User: A tyrosine on a helix of Centromere protein M, next to a lysine, marks the site where a nanobody is modelled to sit.

The target sequence is MALLRPLDKLPTLDVATVLLLGTEETLLQQLGAAIIEECEGTAKIQVHMASSLPLPSDRECFRPRIDLIVFVLSLHSKYSLKTVELSLPHVDASFFLGKVCFLVTGGEMLP

The starting nanobody is DVQLVESGGGLVQPGGSLRLSCAYSGSISDDDLMDWYRQAPGKERELVAGIVKGEDPDADSTNYADSVKGRFTISRDSAKNTVYLQMNSLKPEDTAVYYCNAIVGVGGRTYNYWGQGTQVTVSS

The predicted pose of the binder on its target:
Amino acid sequence: MALLRPLDKLPTLDVATVLLLGTEETLLQQLGAAIIEECEGTAKIQVHMASSLPLPSDRECFRPRIDLIVFVLSLHSKYSLKTVELSLPHVDASFFLGKVCFLVTGGEMLP
Amino acid sequence: DVQLVESGGGLVQPGGSLRLSCAYSGSISDDDLMDWYRQAPGKERELVAGIVKGEDPDADSTNYADSVKGRFTISRDSAKNTVYLQMNSLKPEDTAVYYCNAIVGVGGRTYNYWGQGTQVTVSS
């Protein structure tokens, strides 16, 4: 059973690791770059990217501890929503105490 | 439980077309996912296209890698238990082994099923 748990490995010294999960690969790359740039000078950030959970077993063996999960989903995509639905059972409940964030796209700011 | 068999691969010139088929058996719910992946030599397996199995292939129920948008189309025929990948305007960089994948949620767990793969080669 592949269940992602917080604090399941020793931390990487001075680095926080963010896992971005989503189906829009260019958006994930842009978001990851923006996170690193925004935190430059205040924190060191590693970004790992995947489309869904569970991670492939070889990645699971070698990955660092995950400090934050960001689900990137589109409200206009049943495929995106289903990918998140199928991934959530693989996130340990303790992550939901402040270590999971949902970034929702496809909403418009209207007056 | 779930078995997937790909077919339709081949050798084609740049600009050509191929249609891949994935015949499936076993229990896959209409709200589960069926995807096409590909793997070129020396590269990691990458998502090409996906569909929510029971849905018509519209923008809401499908996903495409940026590199194939507008050229590849995923579709399904539920009566034949088959998912298709229509590949048009093929380029040498599309050369890879193409795999069918079913992503099935059961009892709070997610299972991935893979076919054996079919080779697509685009060469002049």

Model: All structures and binding outcomes here are predictions, with nothing measured in an assay. Numbering runs sequentially along each chain, without an antibody scheme. Every swap is in the binder, and each candidate faces the incumbent, the best design so far.

User: Binder Asp31 forms a salt bridge with target Lys82, while Gly50 and Gly108 graze the target's Tyr79 and Pro89. Do D31E, G50S and G108K improve predicted binding?

Model: No, they make it far worse, leaving no reliable pose. Glutamate keeps the charge, so lengthening it or crowding the glycine sites may be responsible.

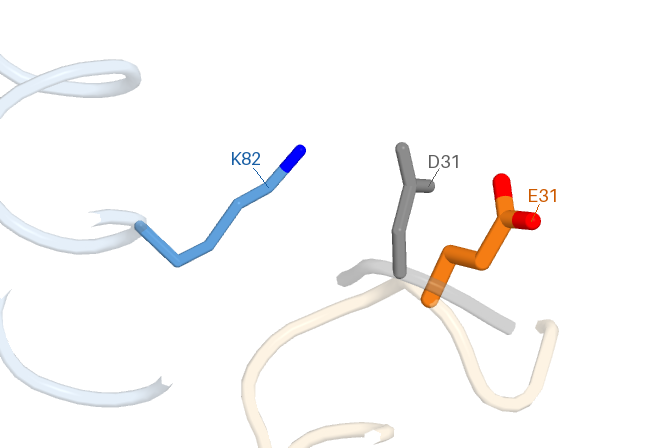
D31E overlaid on the earlier pose near target Lys82, with the old side chain gray, the new one orange and the target blue. Throughout, dashed lines are the polar contacts of just the one model drawn; a bond that most other predictions lack is treated as absent in the text.

User: Besides Asp31's bridge, binder Leu33 rests against target Tyr79, Lys82 and Leu86, and Asp35 hydrogen-bonds to that tyrosine. True or false: D31T, L33W and D35S weaken predicted binding.

Model: True, severely, and the complex becomes uncertain. Two charges vanish as a bulky ring arrives, and their effects can't be separated.

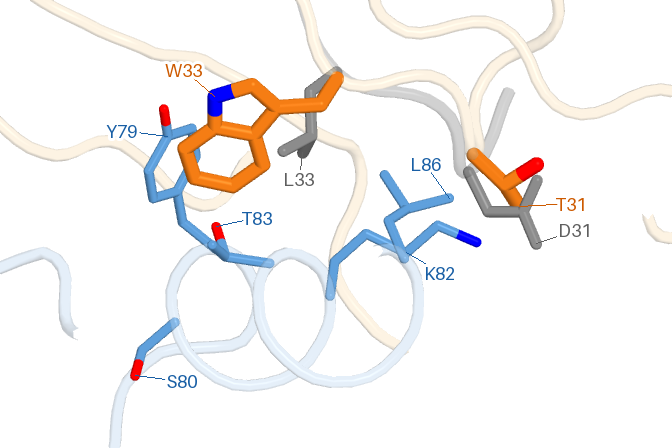
L33W and D31T overlaid on the earlier pose, near target Tyr79, Lys82 and Leu86.

User: Binder Asp32 brushes target Lys82, beyond Asp35's bond to Tyr79. Do D32S and D35M reduce predicted binding?

Model: Yes, greatly, with no convincing placement. Methionine is a poor hydrogen-bond partner for the tyrosine, which may matter.

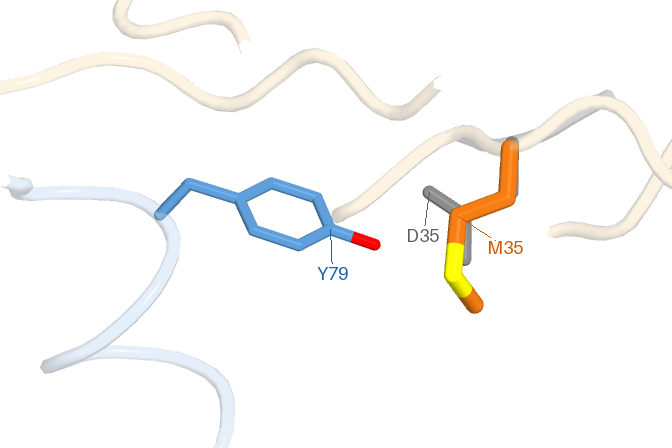
D35M overlaid on the earlier pose, beside target Tyr79.

User: Binder Gly50 and Ile51 skim target Tyr79, as Gly108 does Pro89. Is G50A with I51A and G108L a predicted improvement?

Model: No, it's a long step backward, without a dependable pose. Such light contacts may conceal tight spaces or a role in the nanobody's shape.

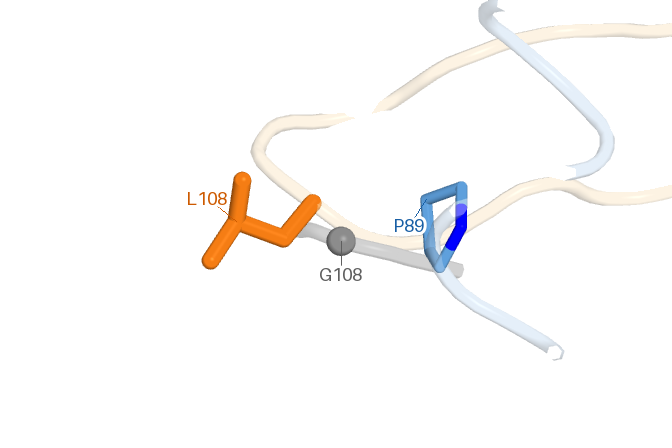
G108L overlaid on the earlier pose, beside target Pro89.

User: Binder Asp31 and Leu33 meet target Lys82, and Gly50 lies near Tyr79. After D31E, L33F and G50Y, is the binder expected to attach better?

Model: No, far less well, and its position is unresolved. The added rings could crowd the target tyrosine.

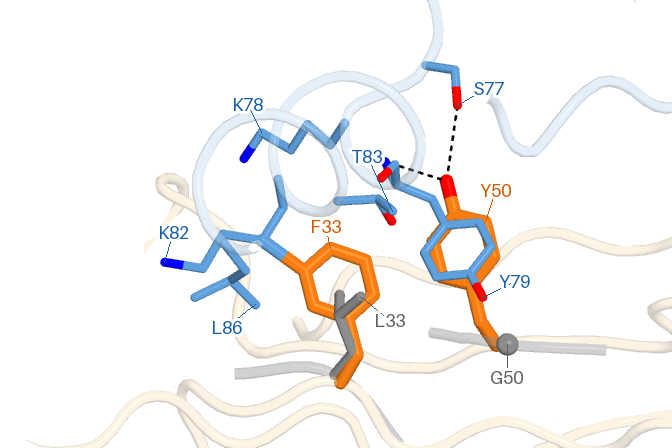
L33F and G50Y near target Lys78, Tyr79, Lys82 and Leu86.

User: Binder Leu33 covers target Tyr79, Lys82 and Leu86. Arg109 touches target Met1, and Thr110 hydrogen-bonds to target His90 and Leu86's backbone. Up, down or flat: predicted binding after L33I, R109E and T110A?

Model: Up, making this the incumbent. Ile33 adds target Thr83, and Glu109 still touches Met1. Ala110 nestles against target Leu86 and Pro89, bonding to His90 through its backbone. Binder Asn63 gains a hydrogen bond to target Thr23's backbone and Asn112 reaches target Pro54, though Asp31's salt bridge goes. A closer nonpolar fit along the helix may explain the gain, but no swap is isolated.

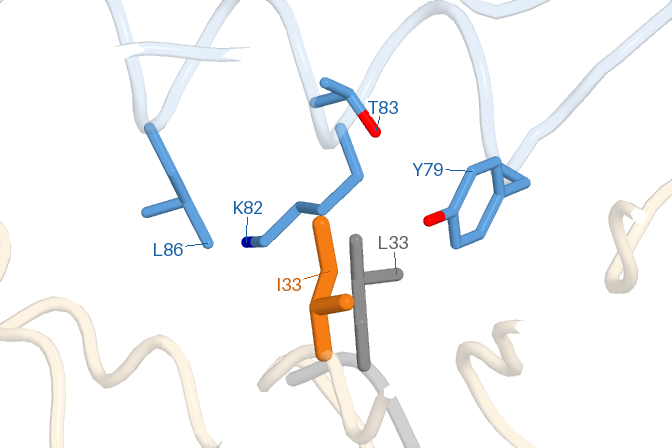
L33I among target Tyr79, Lys82, Thr83 and Leu86.

User: Binder Gly50 only just reaches target Tyr79. Does G50T alone improve predicted binding?

Model: No, it makes it far worse, and no credible pose remains. Every candidate replacing this glycine has fared likewise, suggesting that a side chain here crowds the tyrosine or distorts the binder.

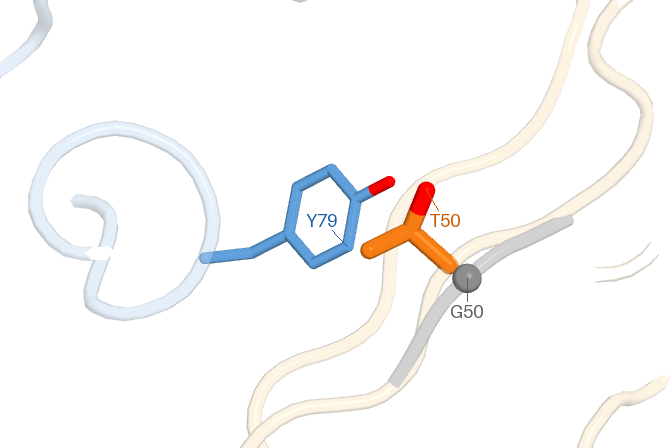
G50T overlaid on the earlier pose, beside target Tyr79.

User: Binder Gly105 grazes target Leu86, as Gly50 does Tyr79. True or false: G50S with G105K weakens predicted binding.

Model: True, sharply, with no settled pose. Losing Gly50 could suffice, so this says little about the lysine.

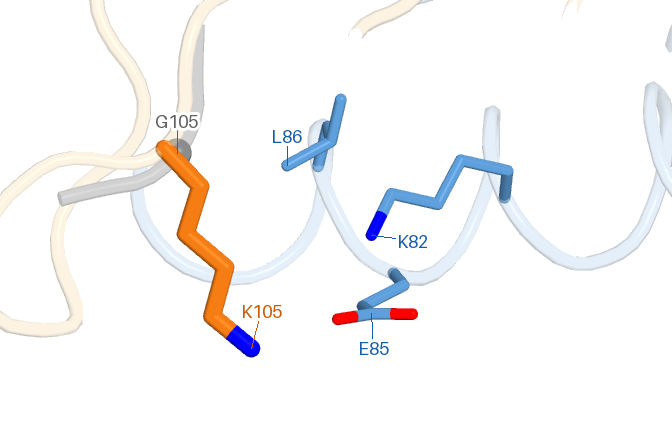
G105K overlaid on the earlier pose, near target Lys82, Glu85 and Leu86.

User: Binder Val52 leans on target Lys78 and Tyr79, while Asp56 has no lasting contact. Do V52L and D56T reduce predicted binding?

Model: No, they increase it, and both join the incumbent. Leu52 also reaches target Lys82, plausibly because its longer side chain suits the lysine's nonpolar stem. Thr56 has no steady partner, but could act indirectly. Binder Asp31 regains its bridge, Tyr37 hydrogen-bonds to target Ser51, and Ser61 meets target Lys78, while Asp60 loses its backbone bonds.

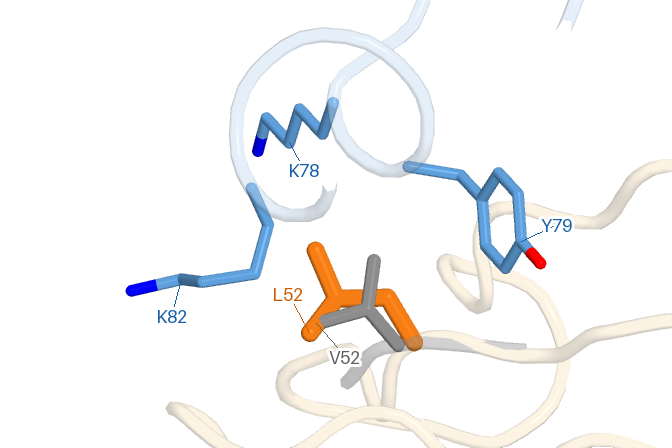
V52L beside target Lys78, Tyr79 and Lys82.

User: Binder Leu52 now spans target Lys78, Tyr79 and Lys82, and Ala110 meets Leu86 and His90. Is reverting with L52V and A110T a predicted improvement?

Model: No, it's a step backward. Val52 touches the same residues, while Thr110 bonds to target Leu86's backbone in place of His90. Binder Tyr37 loses its bond to target Ser51, so the fit may have shifted.

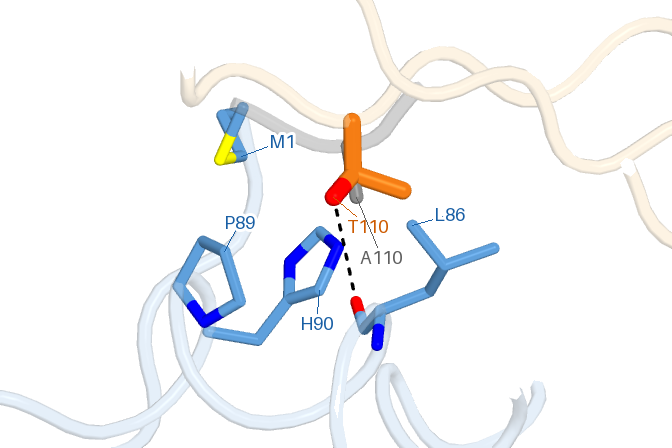
A110T near target Leu86, Pro89 and His90.

User: Binder Leu52 sits by target Tyr79, and Ile103 and Ala110 press on Leu86. After L52Y, I103W and A110W, is the binder expected to attach better?

Model: No, much less well, with no trustworthy pose. Three large aromatics probably overfill the interface.

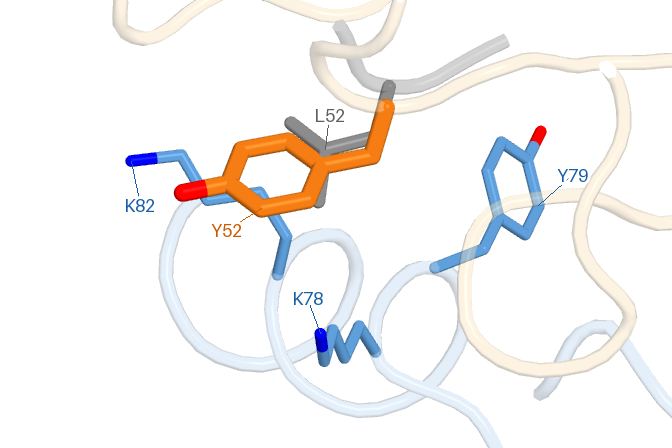
L52Y beside target Lys78, Tyr79 and Lys82.

User: Binder Ile33, Ile103 and Ala110 all contact target Leu86. Up, down or flat: predicted binding after I33L, I103Q and A110T?

Model: Down. Leu33 keeps the same neighbours, Gln103 skims target Ser52 and Leu86, and Thr110 again trades away the backbone bond to His90. The binder also loses Asp31's bridge and Tyr37's bond. A110T recurs in two losses, making it a suspect.

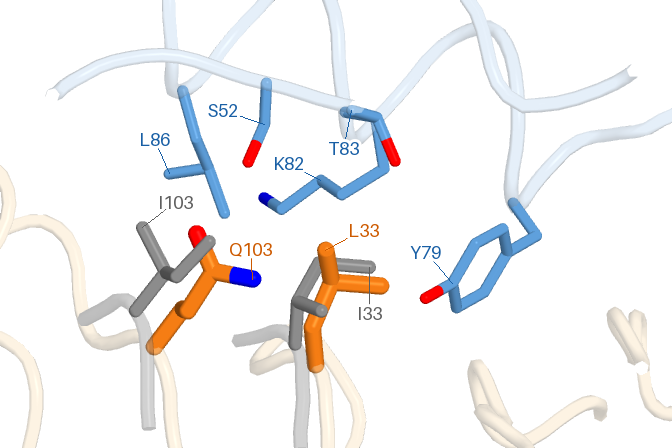
I33L and I103Q near target Ser52, Tyr79, Lys82 and Leu86.

User: Binder Ile33, Asp35 and Gly50 surround target Tyr79, with Asp35 hydrogen-bonding to it. Do I33F, D35L and G50A improve predicted binding?

Model: No, they make it far worse, and the placement is unreliable. Leucine's side chain can't supply that bond, and the other swaps probably add crowding.

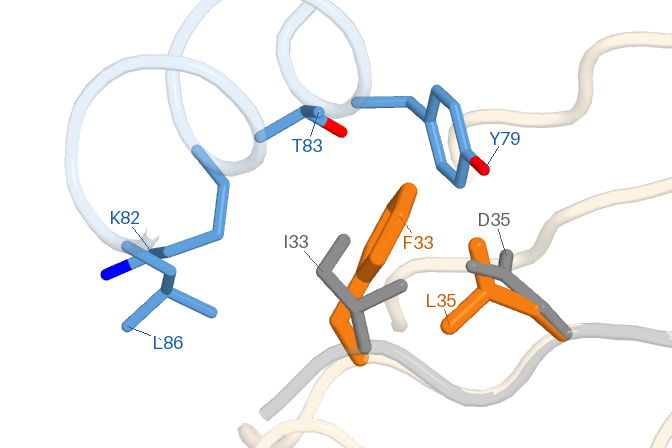
I33F and D35L overlaid on the earlier pose, near target Tyr79, Lys82 and Leu86.

User: Binder Ile33 and Ile103 rest on target Leu86, which Gly105 brushes. True or false: I33P, I103E and G105L weaken predicted binding.

Model: True, drastically, and no clear pose emerges. Proline may distort CDR1, or glutamate may bury a charge beside the target leucine.

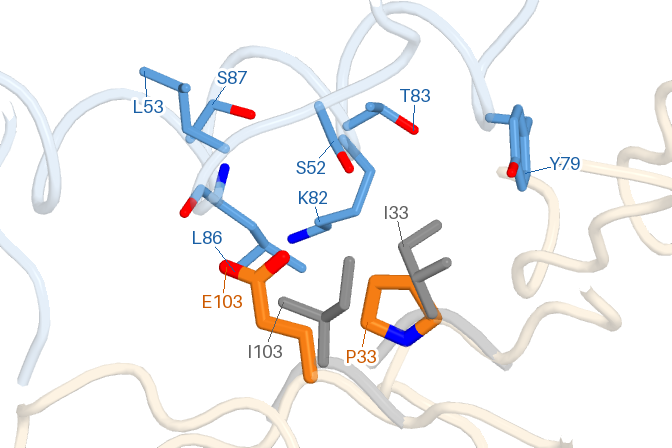
I33P and I103E overlaid on the earlier pose, near target Tyr79, Thr83 and Leu86.

User: Binder Ile103 lies against target Leu86. Does I103Q alone reduce predicted binding?

Model: No, it increases it, and this becomes the incumbent. Gln103 lightly touches target Ser52, Thr83 and Leu86, while Asp31's bridge disappears. A neutral polar side chain may suit the neighbouring serine and threonine, though the contacts don't really explain the gain. The earlier loss involving I103Q probably came from its companion swaps.

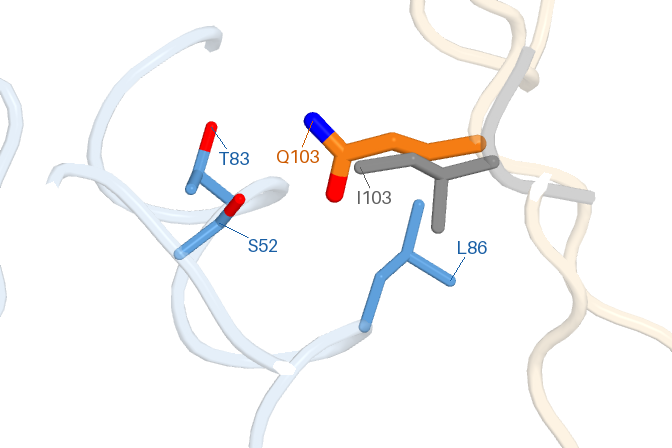
I103Q among target Ser52, Thr83 and Leu86.

User: Binder Asp31 now just brushes target Lys82, Glu55 has no steady partner, and Gly108 grazes target Pro89. Is D31S with E55D and G108V a predicted improvement?

Model: No, it's on par, so the incumbent stays. Ser31 makes a backbone hydrogen bond to target Lys82, Asp55 remains unpartnered and Val108 still only grazes Pro89. These positions seem peripheral.

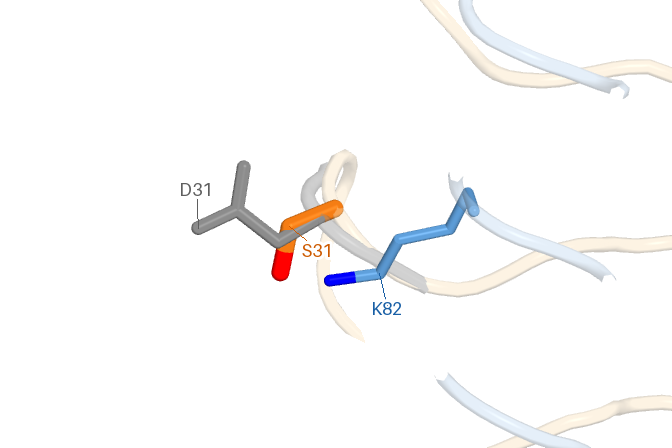
D31S beside target Lys82.

User: Binder Ala110 contacts target Leu86, Pro89 and His90, and Asn112 touches Pro54. After A110I and N112Y, is the binder expected to attach better?

Model: No, far less well. Tyr112 gains a hydrogen bond to target His90, but position 110 loses its own. Binder Tyr37 and Asn63 lose their bonds too, and Ile33 leaves target Thr83. The extra bulk may lever the binder out of position.

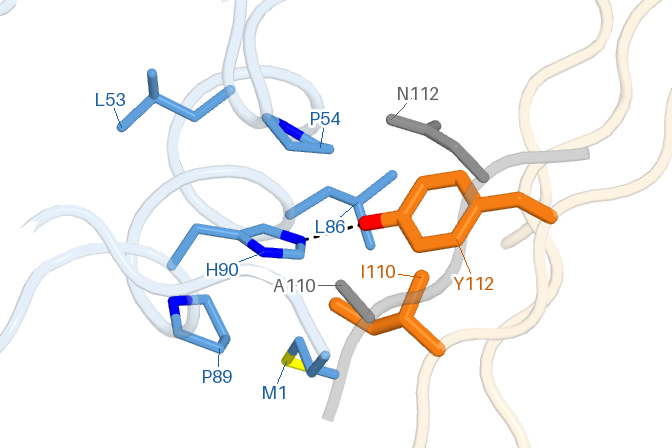
A110I and N112Y near target Pro54, Leu86, Pro89 and His90.

User: Binder Asp31 skims target Lys82, and Glu55 lacks a steady contact. Up, down or flat: predicted binding after just D31S and E55D?

Model: Flat, so neither is kept. Ser31 again bonds to target Lys82 through its backbone, and binder Arg45 reaches target Pro56 and Asp58, without evident benefit. G108V apparently made little difference.

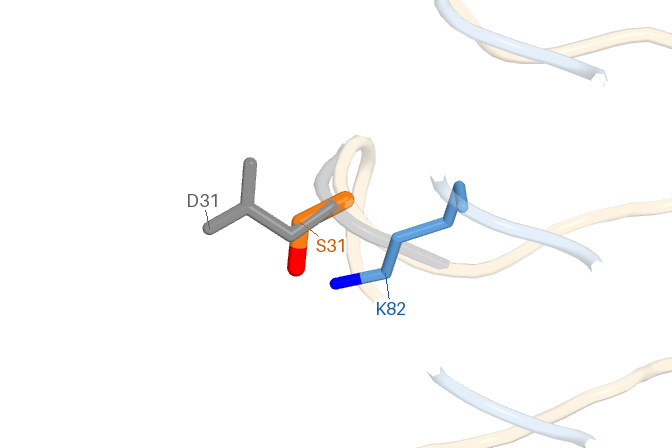
D31S next to target Lys82.

User: Binder Ile33 covers target Tyr79, Lys82, Thr83 and Leu86, and Gln103 brushes Ser52, Thr83 and Leu86. Do I33L and Q103I improve predicted binding?

Model: No, they make it far worse. Leu33 touches the same residues, Ile103 meets only target Leu86, and binder Asn63 stops resting against target Thr23. Losing glutamine probably explains part of the drop, and its size hints that isoleucine's shape at 33 matters too.

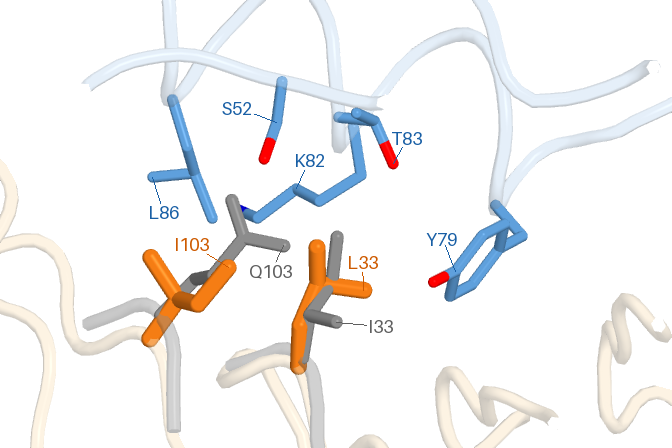
I33L and Q103I near target Ser52, Tyr79, Thr83 and Leu86.

User: Which design comes out best?

Model: The one carrying L33I, V52L, D56T, I103Q, R109E and T110A, with a confidently modelled interface and far better predicted binding than the start.

Its sequence is DVQLVESGGGLVQPGGSLRLSCAYSGSISDDDIMDWYRQAPGKERELVAGILKGETPDADSTNYADSVKGRFTISRDSAKNTVYLQMNSLKPEDTAVYYCNAQVGVGGEAYNYWGQGTQVTVSS

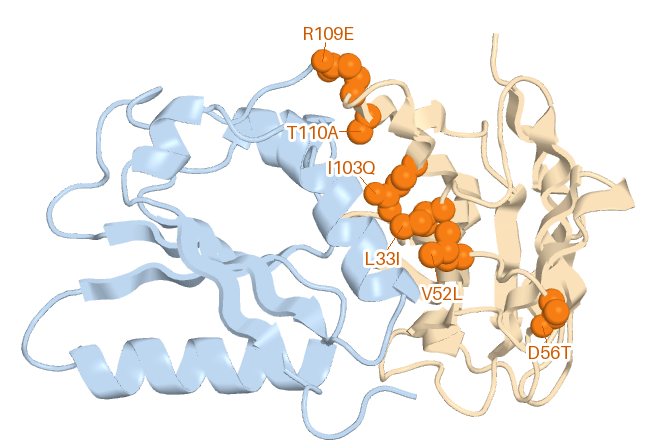
The whole final complex, with the target pale blue, the binder pale orange and side chains that differ from the start as orange spheres.

User: What does this target want from a binder?

Model: The predictions favor a close fit around target Tyr79 and along its helix. That means moderate aliphatic side chains at binder Ile33 and Leu52, a hydrogen-bond partner at Asp35, and no side chain at Gly50. Near target Leu86, they favor neutral, polar Gln103 and small Ala110, whose backbone bonds to His90. Only the preferences at 50 and 103 rest on single swaps.

The binder's framework adds polar support: Tyr37 bonds to target Ser51, Ser61 to the backbone of Lys78 and Tyr79, Asn63 to Thr23 and Asp66 to Thr26, while Glu44 pairs with target Arg59. Asp31's salt bridge appears dispensable. The predictions argue against replacing Gly50, giving up Asp35, or putting bulky residues at binder positions 33, 52, 103 and 110.